# Minibinder substitutions against a cupin domain-containing protein

The target was a cupin domain-containing protein from Actinomycetes.

Target sequence: MPLARGQVKHALPTLGENTATVVVQHIVMPPGGTTGWHYHPGPLLVVVSQGTLTHTLASDLSTETATAGQAFVEAAGLEHGHVGDNLGTEDLIMYAVYFLPAPDSPLAIDMDLPRPGPAGEPDTAPHP

Starting binder sequence: SLEEMSEEEIIREIKETVREIVRILLRMMEREDLTEEESKRLAELLSRLRELFEEAERRGIDYQGEVNKFLSEFFAEEAEEEEQ

Backbone model:
Amino acid sequence: MPLARGQVKHALPTLGENTATVVVQHIVMPPGGTTGWHYHPGPLLVVVSQGTLTHTLASDLSTETATAGQAFVEAAGLEHGHVGDNLGTEDLIMYAVYFLPAPDSPLAIDMDLPRPGPAGEPDTAPHP
Amino acid sequence: SLEEMSEEEIIREIKETVREIVRILLRMMEREDLTEEESKRLAELLSRLRELFEEAERRGIDYQGEVNKFLSEFFAEEAEEEEQ
Repeated sequence: MPLARGQVKHALPTLGENTATVVVQHIVMPPGGTTGWHYHPGPLLVVVSQGTLTHTLASDLSTETATAGQAFVEAAGLEHGHVGDNLGTEDLIMYAVYFLPAPDSPLAIDMDLPRPGPAGEPDTAPHP
Repeated sequence: SLEEMSEEEIIREIKETVREIVRILLRMMEREDLTEEESKRLAELLSRLRELFEEAERRGIDYQGEVNKFLSEFFAEEAEEEEQ
């Protein structure tokens, strides 16, 4: 069931037929954590409950922050690739509400962006 | 219907729908519970937002920046109200 994909403090409502494509995820990211560069197959809403998310767009490297009590949306598609980082000293805790195009859609799609370095990145290095 | 709405109307509806969803989710985090009424309302809002997002994505509407600016301003207003 879509509501069971993430850790939710209290039961969220059942969305009937629409719940097959709406997923709520509870995310805990420790200090220094990162999502890595990625994009989503559908739009999403992020709500921050603790800490600060630093959100950087791949397109222009612009950066925004969201702290506890704040929220933002992310549009779908490769042109809206981004990375989220926890640059603070406490756990970043947030809820992500994914609006997927199909029930078996992935929540996120990693972008194959090389890490900086003198000789480049190993081609087998995993992204977070 | 959504097909008859202008781009501006779709963005406005996304803003208002997201605002209400966020308000409910923040109350859930603060109170550690949702009432049955809040749960039903949240389901209605999520269903509506899904429809709005689907239409916006289908049309290629560039909604992200404007919606996020709105949300940033909304939270600034909320902070002022709590200090009252």

All structures and effects on binding described here were computed by a prediction model, and none was measured in a laboratory.

## Around the target's F72

The first design changed binder L to V at position 34, in a loop without steady target contact, and L to T at position 71, where helix 3 rested on the target's F72. Predicted affinity fell far below that of the starting design. The model could not place the binder reliably. Small, polar threonine may have covered the aromatic ring poorly, though the loop change could also have contributed.

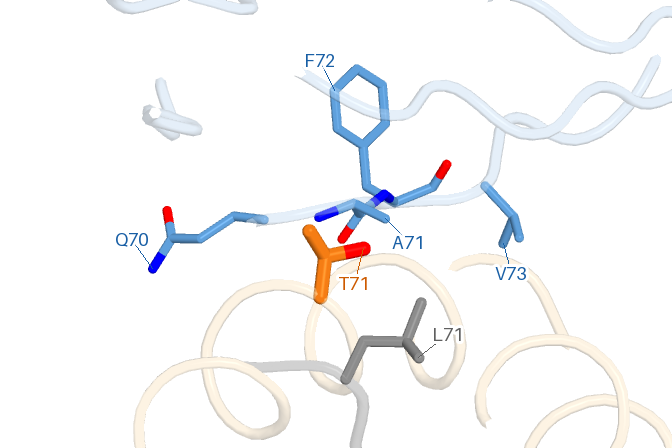
L to T at position 71, overlaid on the earlier pose near target F72 and V73, with the old side chain gray, the new one orange and target residues blue. In every panel, a dashed line is a polar contact in that particular model; the text goes by what most predictions agree on, which may be fewer bonds.

The next design changed R to K at position 50 and F to L at position 75. In helix 2, R50 had hydrogen-bonded to the target's T21 and lain against its F99, while F75 in helix 3 had touched target G69 and Q70. In silico, the pair raised affinity, and both were carried forward in the best design so far. K50 met target V22 and F99, and L75 kept Q70. The smaller side chains may have fitted more easily, but neither could be credited alone.

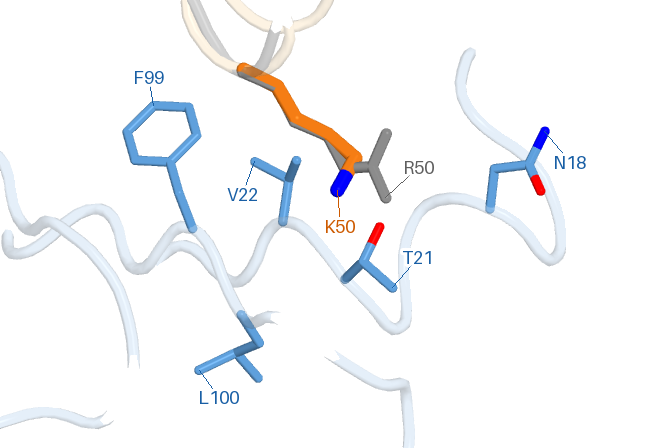
R to K at position 50, with target T21, V22 and F99.

L to Y at position 26 came with F to V at position 74. L26 in helix 1 had contacted the target's V47 and G69, whereas F74 had no consistent target partner. The prediction was a steep decline from the best design so far, with no dependable pose. Tyrosine may have been too bulky for the site, or shrinking F74 may have unsettled helix 3.

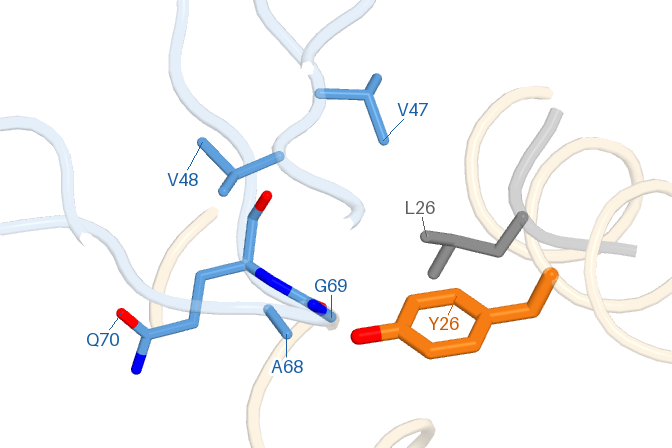
L to Y at position 26, overlaid on the earlier pose beside target V47 and G69.

N to D at position 68 altered a helix 3 residue that had touched the target's F72 and hydrogen-bonded to the backbone of its V73. The substitution greatly reduced predicted affinity and left the binder's placement uncertain. Aspartate is nearly the shape of asparagine, but it is charged and cannot donate a hydrogen bond, so the amide itself probably mattered.

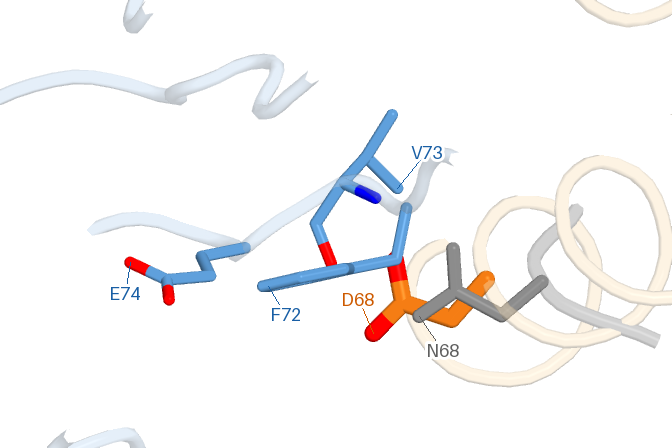
N to D at position 68, overlaid on the earlier pose near target F72, V73 and E74.

N to E at position 68 replaced the same link to target F72 and V73 with a longer acid. Computed affinity stood far below that of the best design so far, again without a reliable complex. Extra reach did not help. Both acids suggested that this site needed a hydrogen-bond donor or disfavored negative charge near the target's E74.

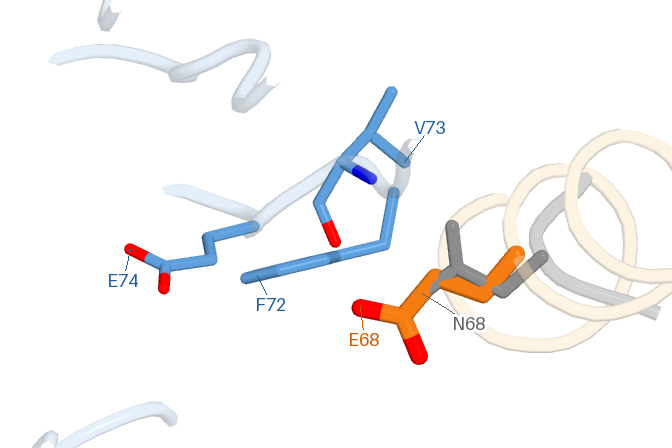
N to E at position 68, overlaid on the earlier pose near target F72, V73 and E74.

## The hydrophobic face around the target's L45, V47 and F99

Another design combined E to G at position 32, a loop residue with no steady target contact, and L to M at position 46, where helix 2 met the target's F99. In silico, affinity dropped sharply. M46 kept F99 and also reached target V97, while G32 remained unengaged, so the contacts did not explain the loss. Both residues are more flexible than those they replaced, which may have carried a cost.

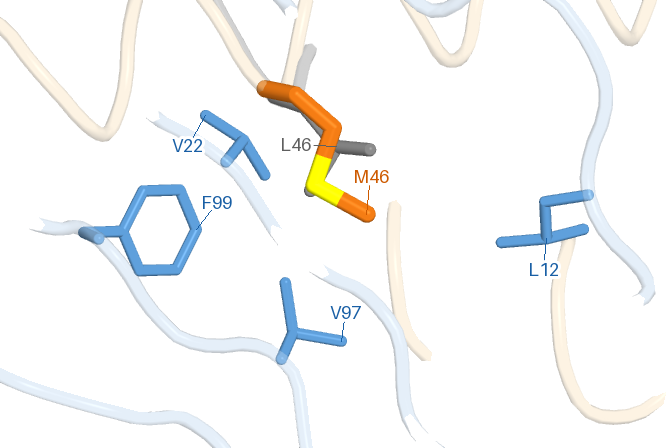
L to M at position 46, with target V97 and F99.

V to N at position 18 was paired with Y to E at position 63. V18 in helix 1 had sat against the target's L45 and V73, and Y63 in helix 3 against its V73 and A75. The model indicated a large decline in affinity and settled on no clear binding arrangement. Both substitutions put strongly polar groups against nonpolar target side chains, so either could have been responsible.

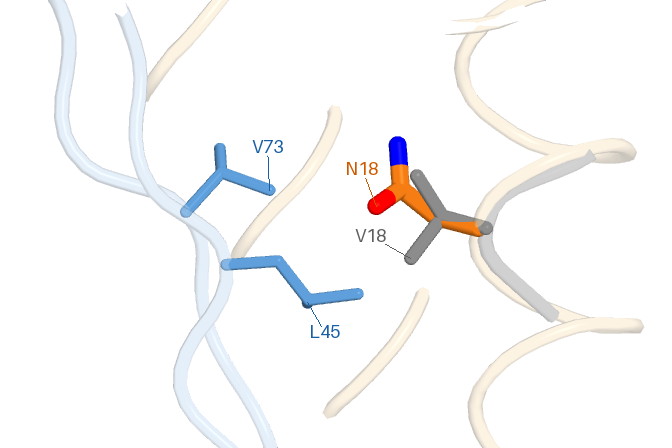
V to N at position 18, overlaid on the earlier pose beside target L45 and V73.

The next design changed L to H at position 46 and E to F at position 57, both in helix 2. L46 had touched the target's F99, and E57 had touched its P43 and hydrogen-bonded to the backbone of its A76. The substitutions severely reduced predicted affinity, and no trustworthy pose emerged. Histidine brought polarity to a hydrophobic contact, and phenylalanine could not make the side-chain hydrogen bond. Their effects could not be separated.

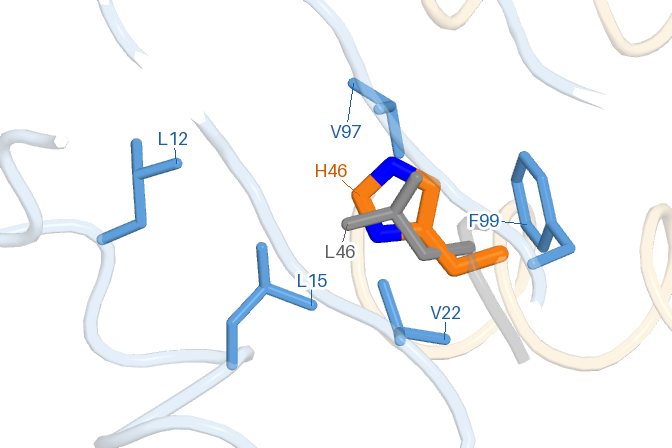
L to H at position 46, with target L15, V97 and F99.

L to H at position 26 was tested alone, at the helix 1 contact with target V47 and G69. Predicted affinity lay far below that of the best design so far, and the binder's position was unresolved. Together with the earlier tyrosine design, this suggested that the site suited a flexible aliphatic side chain better than a rigid ring bearing polar atoms.

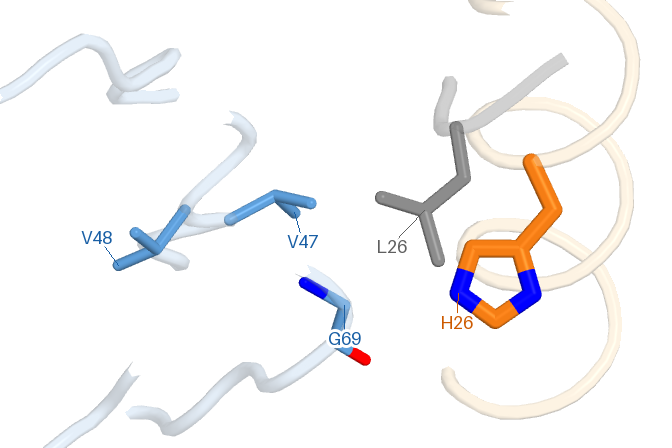
L to H at position 26, overlaid on the earlier pose beside target V47, V48 and G69.

L to E at position 25 accompanied L to F at position 75. L25 in helix 1 had only grazed the target's V47 and V97, and L75 had touched its Q70. In silico, the pair lowered affinity drastically and gave no credible complex. The starting design had accommodated F75, so a charge beside the target's valines was the likelier cause, although it was not tested alone.

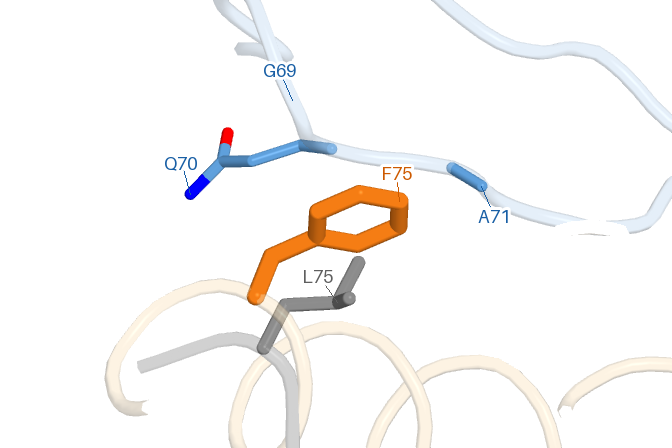
L to F at position 75, overlaid on the earlier pose near target G69, Q70 and A71.

L to Y at position 49 was combined with Y to L at position 63. L49 in helix 2 had leaned on the target's F99, and Y63 on its V73 and A75. The computed result was a large loss of affinity, with no reliable placement. Tyrosine might have crowded position 49, while leucine might have left part of the surface under the Y63 ring uncovered.

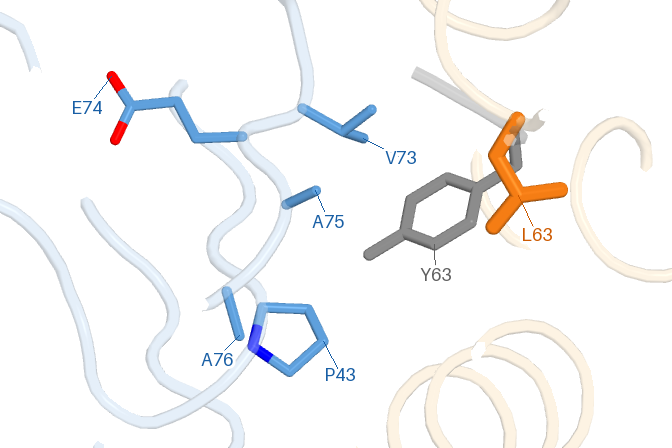
Y to L at position 63, overlaid on the earlier pose near target V73 and A75.

Another design changed L to Q at position 25, at the faint contact with target V47 and V97, and K to M at position 50, which had met target V22 and F99. These substitutions greatly weakened predicted binding and left the pose in doubt. Like glutamate, glutamine made position 25 polar, which may have disturbed the interface or the binder's core. Loss of the lysine's charged tip was another possible cause.

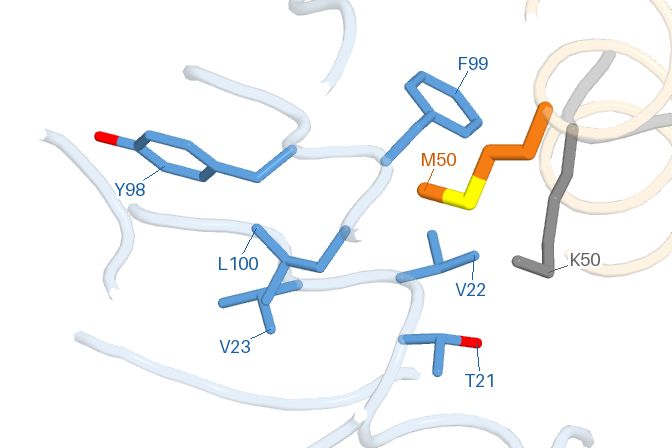
K to M at position 50, overlaid on the earlier pose near target T21, V22 and F99.

L to Y at position 42, a helix 2 site without steady target contact, came with Y to F at position 63, over the target's V73 and A75. Modelled affinity ended far below that of the best design so far, with no convincing pose. The earlier contacts offered little explanation, since phenylalanine kept the ring and the lost hydroxyl had shown no hydrogen bond to the target. The larger Y42 may have disrupted the binder's own packing.

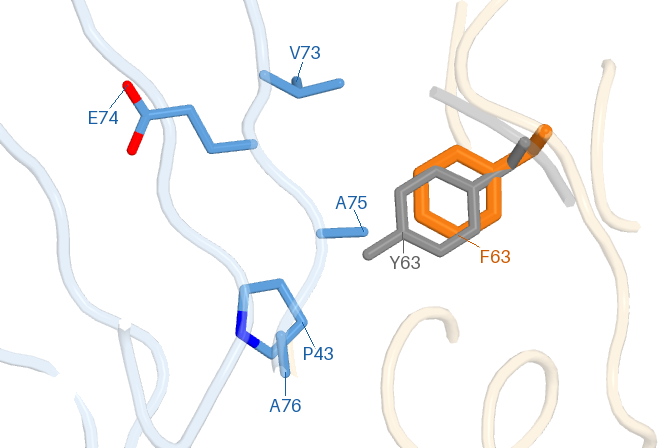
Y to F at position 63, overlaid on the earlier pose near target P43, V73 and A75.

## Near the target's loops at P43 and A75

E to F at position 54 changed a helix 2 residue that had made no steady contact with the target. In silico, the substitution raised affinity, and it was kept in the new best design so far. F54 lay against target G42, P43, F99, L100 and P101. The ring probably helped by covering a largely nonpolar patch that glutamate had left unused, extending the interface around F99.

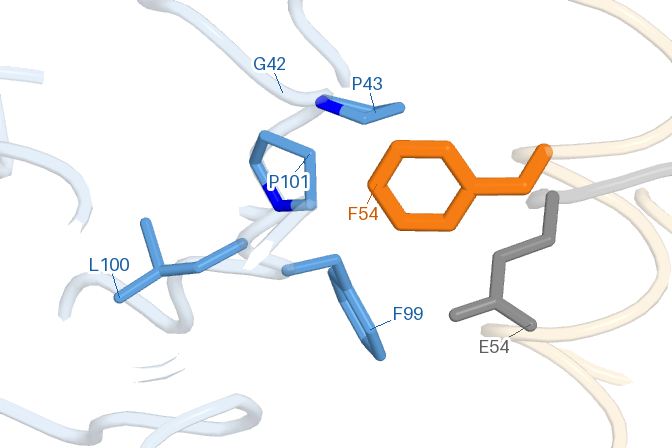
E to F at position 54, with target G42, P43, F99, L100 and P101.

E to R at position 51 reversed the charge of another helix 2 residue with no regular target partner. The prediction showed no real departure in affinity from the best design so far, and the change was not kept. R51 also stayed clear of the target, probably leaving its charge in solvent.

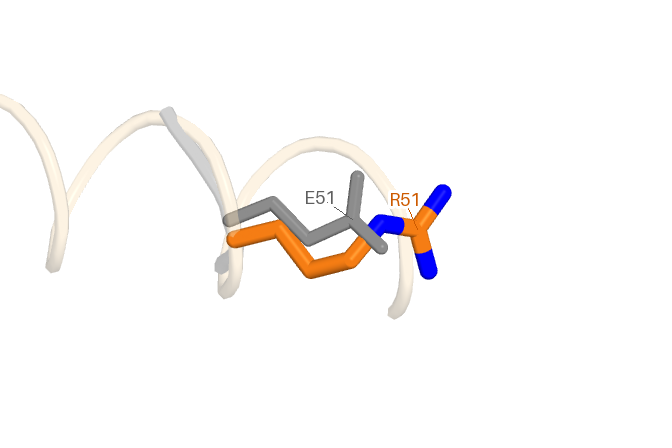
E to R at position 51, with no target residue close enough to be drawn.

Q to E at position 64 altered a helix 3 residue that had touched the target's V73, E74 and A75 and hydrogen-bonded to the A75 backbone. The substitution was about neutral for predicted affinity and was not carried forward. E64 kept the bond and the contacts with V73 and E74, though it no longer rested against A75. Unlike position 68, this site apparently needed only a hydrogen-bond acceptor, which both side chains supply.

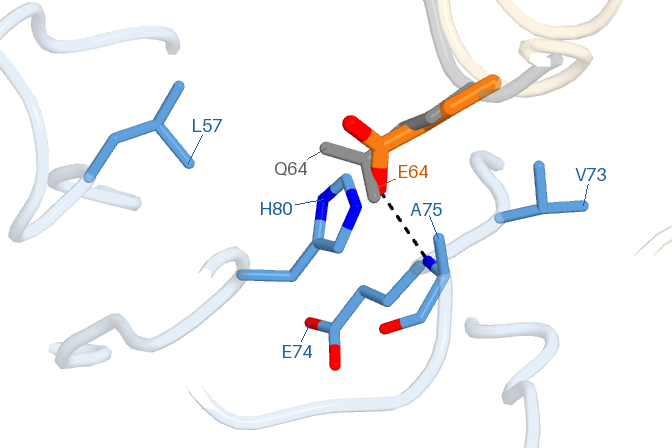
Q to E at position 64, with target V73, E74 and A75.

F to M at position 54 was paired with V to H at position 67. F54 had covered the patch around target P43, F99 and P101, and V67 in helix 3 had touched target V73. Predicted affinity fell far below that of the best design so far, and the complex could not be modelled with confidence. Earlier designs had held their pose without F54, which pointed toward the larger, more polar H67 without proving it responsible.

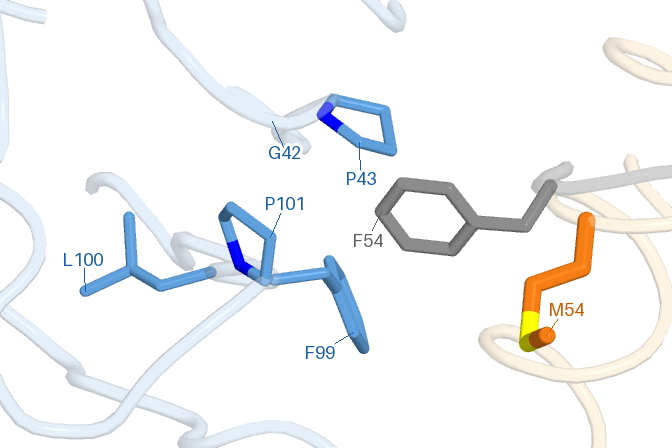
F to M at position 54, with target G42, P43, F99 and P101.

M to L at position 28 was combined with Q to E at position 64. M28 in helix 1 had touched the target's L12 and Y95, and Q64 its V73, E74 and A75. In silico, affinity was about unchanged, and neither substitution was kept. L28 retained Y95 but lost L12, and E64 again held the backbone bond to A75. Binder L25 and M29 gained contacts with target V47 and M94, respectively, which may have offset the loss.

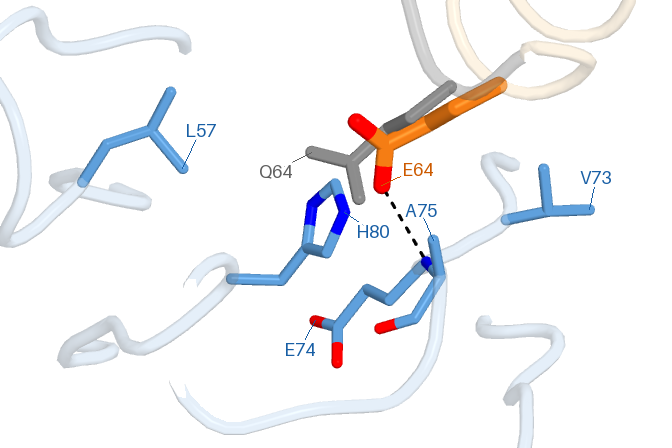
Q to E at position 64, with target V73, E74, A75 and H80.

## The whole interface

The best design overall carried R to K at position 50, E to F at position 54 and F to L at position 75. Its predicted affinity was far above that of the starting design, and its interface was modelled with confidence. In this complex, K50 hydrogen-bonded to the target's T21, as arginine had, and L75 touched target Q70 and A71.

Final binder sequence: SLEEMSEEEIIREIKETVREIVRILLRMMEREDLTEEESKRLAELLSRLKELFFEAERRGIDYQGEVNKFLSEFLAEEAEEEEQ

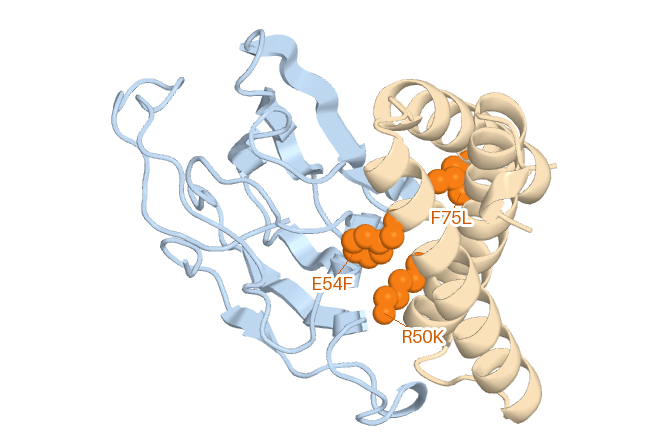
The whole final complex, with the target pale blue, the binder pale orange and side chains that differ from the start as orange spheres.

## What the target wants from a binder

The predictions favored broad hydrophobic coverage. In helix 1, binder V18, V22, L26, M28 and M29 covered the face that includes target L45, V47 and Y95, with leucine preferred over histidine at position 26. In helix 2, L46, L49 and F53 gathered around target F99, and an aromatic ring at position 54 extended the cover to target P43 and P101. In helix 3, Y63, V67 and L71 supplied nonpolar surface for target F72, V73 and A75. Lysine at position 50 and leucine at position 75 were favored as a pair.

The favored polar contacts were mostly with the target's backbone: a neutral amide at binder position 68 for V73, glutamine or glutamate at position 64 for A75, and glutamate at position 57 for A76. Binder position 51 tolerated either charge.

The clearest things to avoid were acids at position 68 and histidine at position 26. Designs with polar residues at binder positions 18, 25, 67 or 71, or with replacements for L46, L49 or Y63, were also predicted to bind far more weakly, but those warnings rested on paired substitutions and were less certain.